# Designing a minibinder against a BadM/Rrf2 family regulator

An arginine near the start of the target chain stood out at this site, its long, positively charged side chain lying beside a hydrophobic patch and a polar loop. The target was a BadM/Rrf2 family transcriptional regulator from Alphaproteobacteria, and the binder was a helical protein of 68 residues. All structures and changes in binding described here came from computation, not experiment.

Target sequence: MPVSSRLAVATHILTVMAVKGDVPIGSEDIAKRASTNAAVVRKIISMLGRSGITTSQTGAKGGTHLARAPEQITLLDVYRAVDTQEIFASPNCPPDASCPIGSQIGPVLDEVKAKATQAMEAELAAVSIAAIADKLKPLPA

Starting binder: SREKRRRVRAVLARYRRRLERARGDAEMDRLMEEMVKVVDEEAEGDIDLWIEVVNEFHRALARKKAAQ

The binder's third helix made most of the contacts, running from the target's Arg6 across Val40 to the loop bearing Thr36 and Asn37. Its second helix lay alongside, near the target's Ala39.

## The third helix and its neighbor

The first variant was D48Y/I51L/H58T. Binder Asp48 had formed a salt bridge with target Arg6 and a hydrogen bond to Ser4, while Ile51 rested on target Val40 and His58 on Thr36 and Asn37. The predicted effect on binding was strongly unfavorable. No reliable pose emerged, and the damage could not be assigned to any one edit.

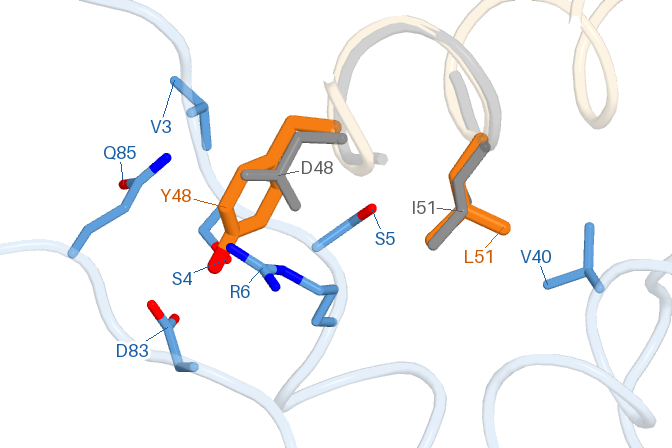
D48Y and I51L laid onto the earlier pose near target Ser4, Arg6 and Val40, with old side chains in gray, new ones in orange and target residues in blue. Throughout, dashed lines are the polar contacts of just the one model drawn; the text goes by what most predictions agree on, which may be fewer bonds.

Consider next I47S/D48Q/H58R, which replaced Asp48 and His58 along with Ile47, a binder residue lying against target Arg6 and Met47. It was predicted to hurt binding badly. The complex could not be modelled with confidence. Losing a hydrophobic contact and a charge pair together may have been too much.

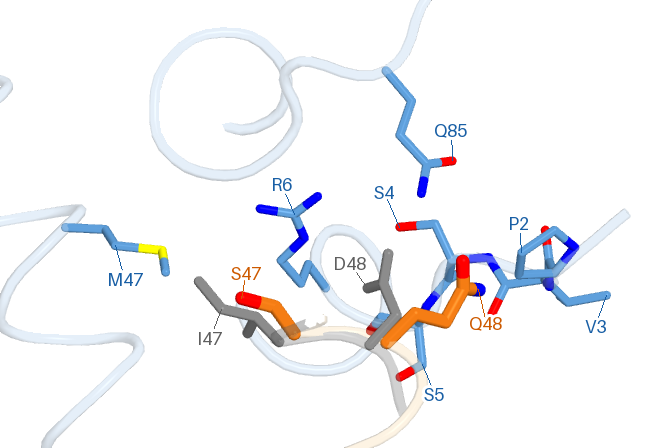
I47S and D48Q laid onto the earlier pose near target Ser4, Arg6 and Met47.

V36I enlarged a second-helix residue that touched target Ala39. For predicted binding, it was probably a wash. Isoleucine kept the same contact, so its extra carbon apparently found little to do, and the edit was not retained.

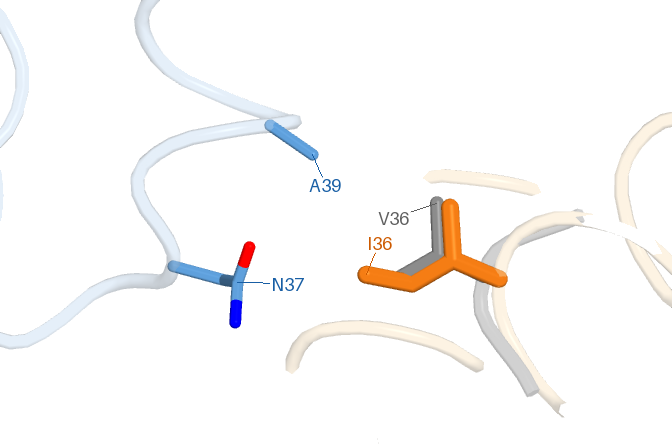
V36I beside target Asn37 and Ala39.

H58Y changed only the histidine that lay against target Thr36 and Asn37. Compared with the best design so far, still the starting one, it ranked about equally for predicted binding. Tyrosine touched Asn37 but left Thr36. Binder Asn55 gained a hydrogen bond to target Asn37, while Ile51 and Val54 lost their packing on the target, so gains and losses may have cancelled.

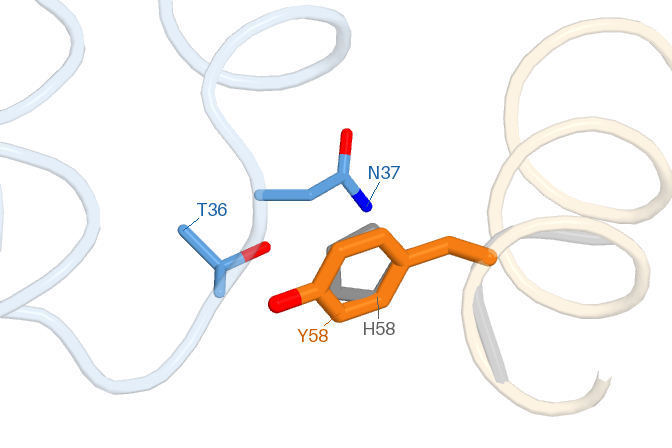
H58Y near target Thr36 and Asn37, with the old binder laid onto the new pose.

I47A/D48N/I51L altered the binder residues that had covered target Met47, Arg6, Ser4 and Val40. Their computed effect on binding was about neutral, but the binder shifted. Ala47 met target Arg6 and Asp83, Asn48 met Gln85, and Leu51 moved onto Ser4, Ser5 and Val9. Binder Glu33 also formed a salt bridge with target Arg42. This new arrangement may have made up for the lost pairing with Arg6. The starting design stayed in place.

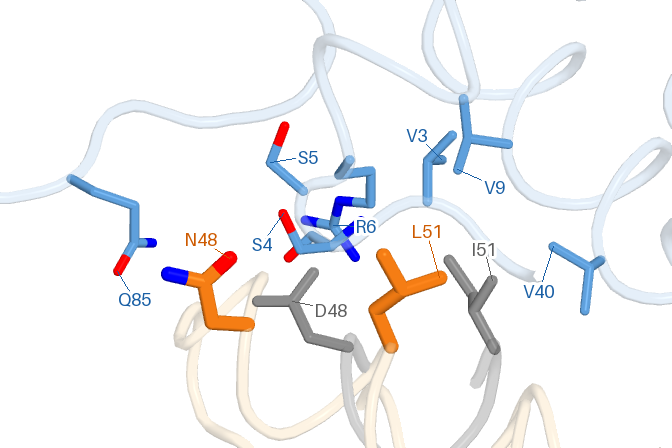
D48N and I51L near target Ser4, Ser5, Arg6, Val9 and Gln85.

## Around target Arg6, Thr36 and Ala39

D48Y was then tried alone, removing the carboxylate that held target Ser4 and Arg6. The prediction was a severe loss of binding, with no dependable pose. This edit was therefore enough to account for the first variant's result. Since asparagine had been tolerated in a shifted complex, the ring's bulk probably mattered as well as the missing charge.

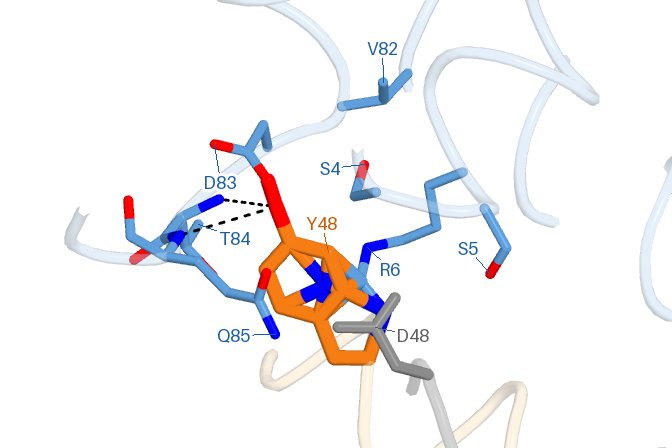
D48Y near target Ser4, Arg6 and Gln85.

N55H replaced a third-helix asparagine that hydrogen-bonded to target Thr36. Modelled binding probably improved. Histidine preserved the bond and also packed against Thr36, although binder Val36 drew away from target Ala39. A polar ring plausibly suited threonine, which offers both a hydroxyl and a methyl group. N55H was carried forward.

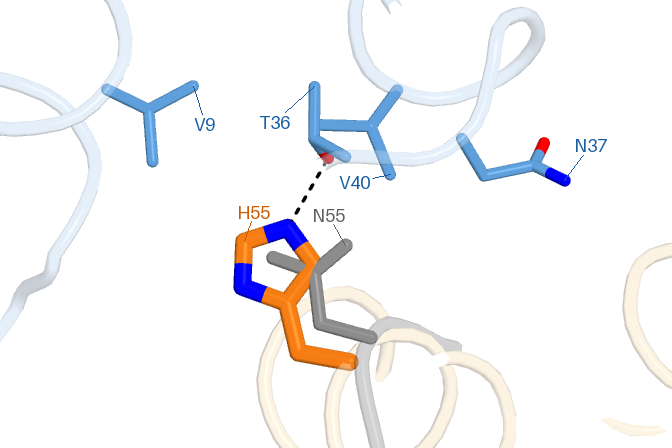
N55H near target Val9, Thr36, Asn37 and Val40.

V36S changed a binder valine that now only grazed target Asn37 and Ala39. Against the best design so far, this variant ranked far lower for predicted binding, and its placement was uncertain. Such faint contacts did not explain the drop. Because isoleucine had been acceptable, a hydrophobic side chain here may have supported the binder's own helix packing.

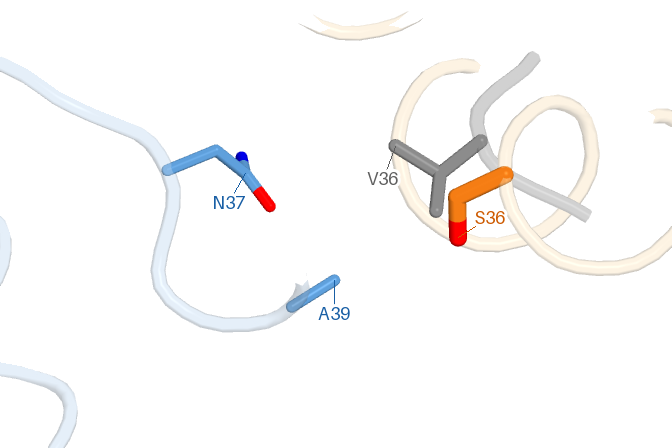
V36S beside target Asn37 and Ala39.

## Target Lys43 and the middle of the site

D40E lengthened a second-helix acid that formed a salt bridge with target Lys43. Its predicted effect was favorable. The bridge remained, binder His58 moved from target Asn37 toward Ser35, and Val54 also left Asn37. The extra methylene may have let the charges meet more comfortably. D40E joined N55H in the best design so far.

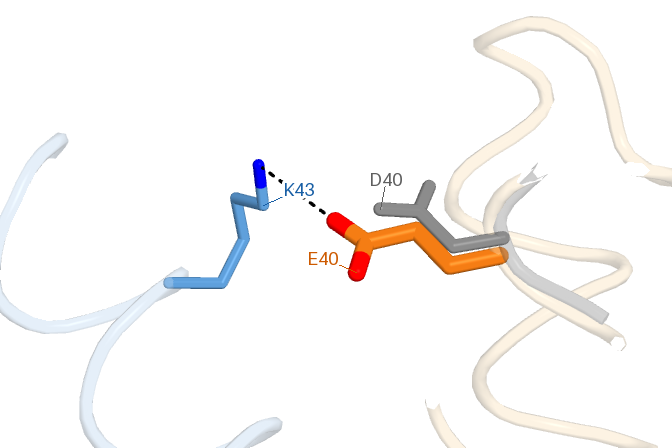
D40E beside target Lys43.

H55F exchanged the histidine that bonded to and packed on target Thr36 for a nonpolar ring. It was expected to weaken binding greatly. Phenylalanine still touched Thr36 and reached target Val9, but could not form the hydrogen bond. Both asparagine and histidine had made that bond, suggesting that packing was a poor substitute.

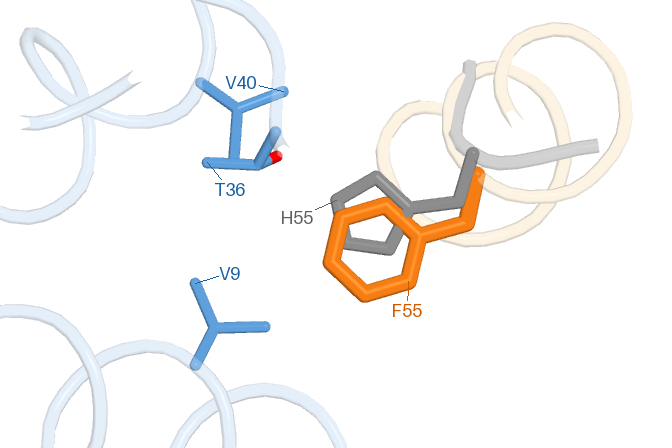
H55F near target Val9, Thr36 and Val40.

In R5Y/E40M/V54G, binder Arg5 had no lasting target contact, Glu40 paired with target Lys43, and Val54 lay on target Val40. The calculation pointed to a major impairment of binding and gave no trustworthy pose. Methionine could not keep the salt bridge, and glycine removed a packing group while tending to loosen helices, but their effects were not separated.

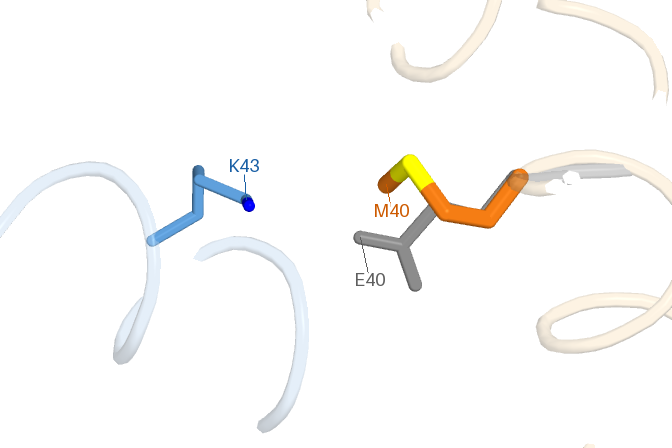
E40M laid onto the earlier pose beside target Lys43.

V53I edited a third-helix residue with no consistent target contact. It ranked about level with the best design so far in predicted binding. Isoleucine did not engage the target either, which probably explained the lack of change. Valine was kept.

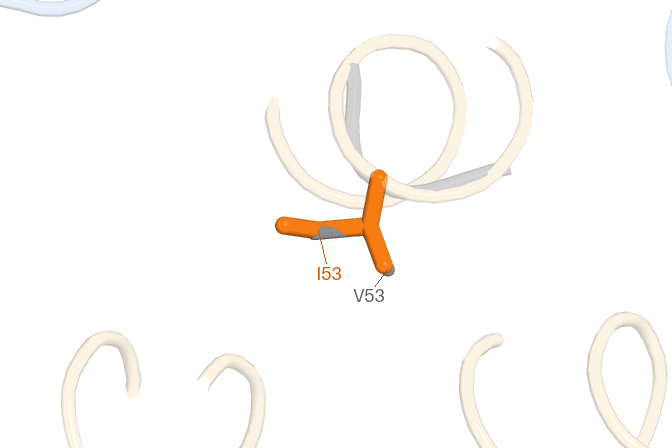
V53I, with no target residue close enough to be drawn.

## The two ends of the contact surface

H58E put an acid in place of the histidine that now lay on target Ser35 and Thr36. The computed effect on binding was unfavorable. Glutamate packed on and hydrogen-bonded to target Asn37, and binder Val54 regained that residue. At the other end, binder Asp48 traded its bond to target Ser4 for one to the Arg6 backbone. The new bonds may not have repaid the cost of partly shielding a charge from water.

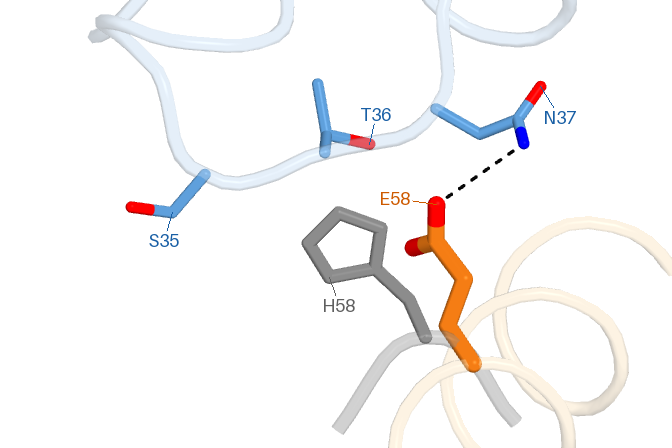
H58E near target Ser35, Thr36 and Asn37.

M35D/I47L/L61V combined edits to binder Met35 and Leu61, neither steadily touching the target, with one to Ile47, which then contacted target Arg6, Lys43 and Met47. It was predicted to hurt binding. Leu47 kept the same partners, and the other two positions stayed off the interface. Binder Val54 gained target Asn37 as Met32 lost it. These contacts offered no clear explanation, though Asp35 or Val61 might have disturbed the binder's fold.

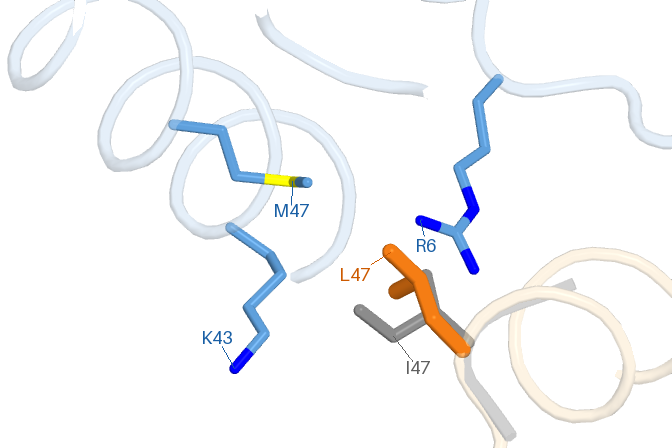
I47L near target Arg6, Lys43 and Met47.

R5L/D48I/E52R replaced Asp48, the partner of target Ser4 and Arg6, together with binder Arg5 and Glu52, which lacked stable target contacts. A large loss of binding was forecast, and no convincing complex formed in the model. Isoleucine could supply neither polar interaction of Asp48, making it a plausible but unproven cause.

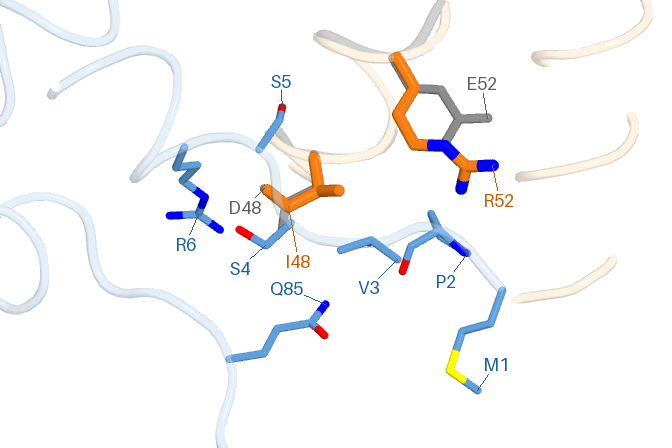
D48I and E52R laid onto the earlier pose near target Ser4, Arg6 and Gln85.

R5K/E52A/H58R edited the same two noncontacting residues and the histidine on target Ser35 and Thr36. It ranked far below the best design so far for predicted binding, again without a secure pose. Both variants containing Arg58 had fared badly, hinting that a long cation did not suit this loop, although each carried other edits.

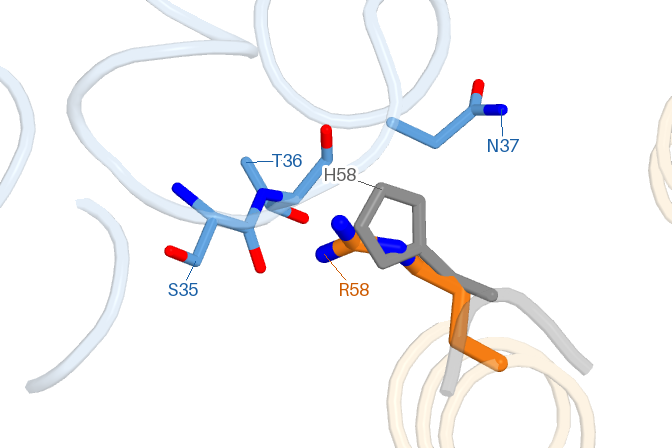
H58R near target Ser35, Thr36 and Asn37.

## The patch around target Val40

I47L/W50F/H58M spanned the third helix. Ile47 had touched target Arg6, Lys43 and Met47, Trp50 had covered Ala39, Val40 and Lys43, and His58 had lain on Ser35 and Thr36. Together, the edits were predicted to favor binding. Leu47 and Phe50 kept their predecessors' partners, while Met58 settled on target Thr36 and Asn37. Binder Glu40 added packing against target Lys43, and Val54 picked up target Asn37 as Met32 released it. A smaller ring and a flexible methionine may have allowed a closer fit, but no edit could be credited alone. All three were carried forward.

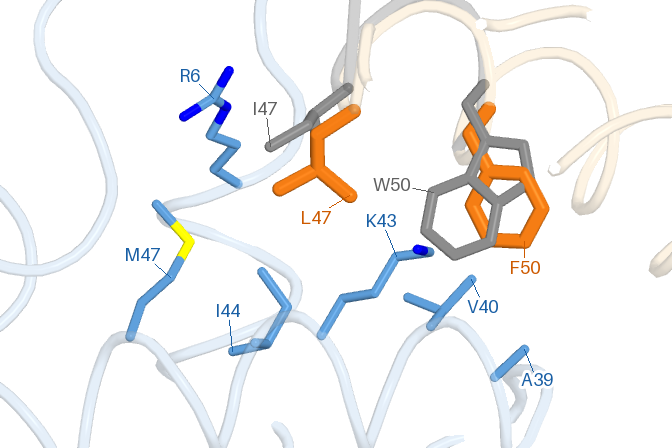
I47L and W50F near target Arg6, Ala39, Val40, Lys43 and Met47.

F50Y added a hydroxyl to the ring covering target Ala39, Val40 and Lys43. It was predicted to weaken binding. Tyrosine kept Val40 and Lys43 but lost Ala39, which both tryptophan and phenylalanine had reached. The hydroxyl probably fitted poorly on this largely nonpolar surface, and Phe50 stayed.

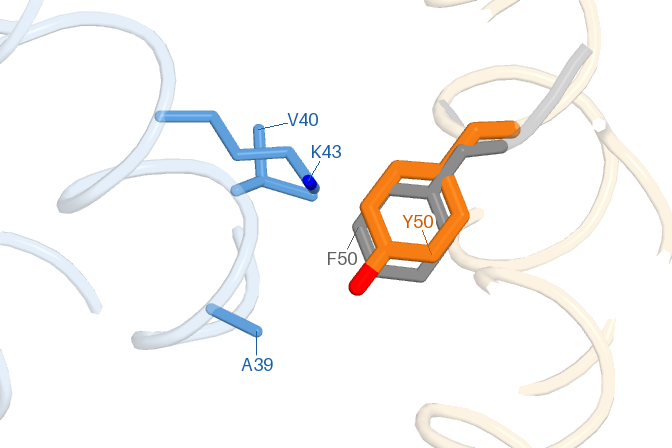
F50Y near target Ala39, Val40 and Lys43.

## What the target wants

The best design overall carried D40E/I47L/W50F/N55H/H58M. Its predicted binding was far better than that of the starting design, and its interface was modelled with confidence.

Final binder: SREKRRRVRAVLARYRRRLERARGDAEMDRLMEEMVKVVEEEAEGDLDLFIEVVHEFMRALARKKAAQ

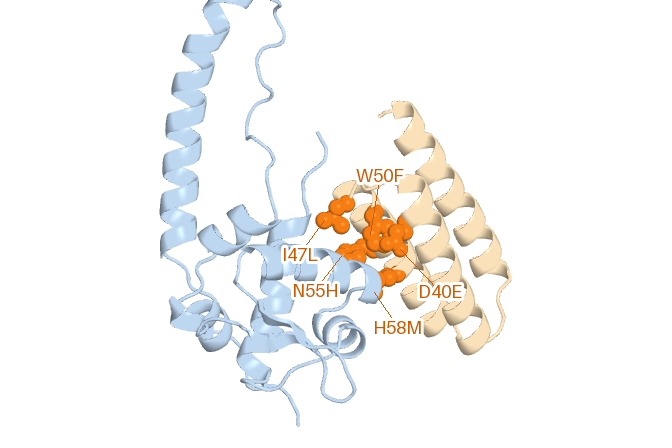
The final complex, with the target in pale blue, the binder in pale orange and side chains that differ from the start as orange spheres.

The predictions favored a hydrophobic strip flanked by specific polar contacts. Binder Leu47 lay against target Arg6, Lys43 and Met47, Phe50 covered Ala39, Val40 and Lys43, and Ile51 and Val54 closed over Val40. Uncharged Met58 extended the strip to target Thr36 and Asn37, though its support came only from a combined variant.

Around that strip, the models favored aspartate at binder position 48, pairing with target Arg6 and hydrogen-bonding to Ser4 and Gln85, and glutamate at 40, reaching target Lys43. At 55 they preferred histidine, which could both bond to and pack on target Thr36. Position 36 appeared to need a hydrophobic residue such as valine or isoleucine.

The predictions argued against tyrosine at 48 or 50, phenylalanine at 55, serine at 36 and glutamate at 58. Arginine at 58 and removal of the acid at 40 were also suspect, but were seen only alongside other edits.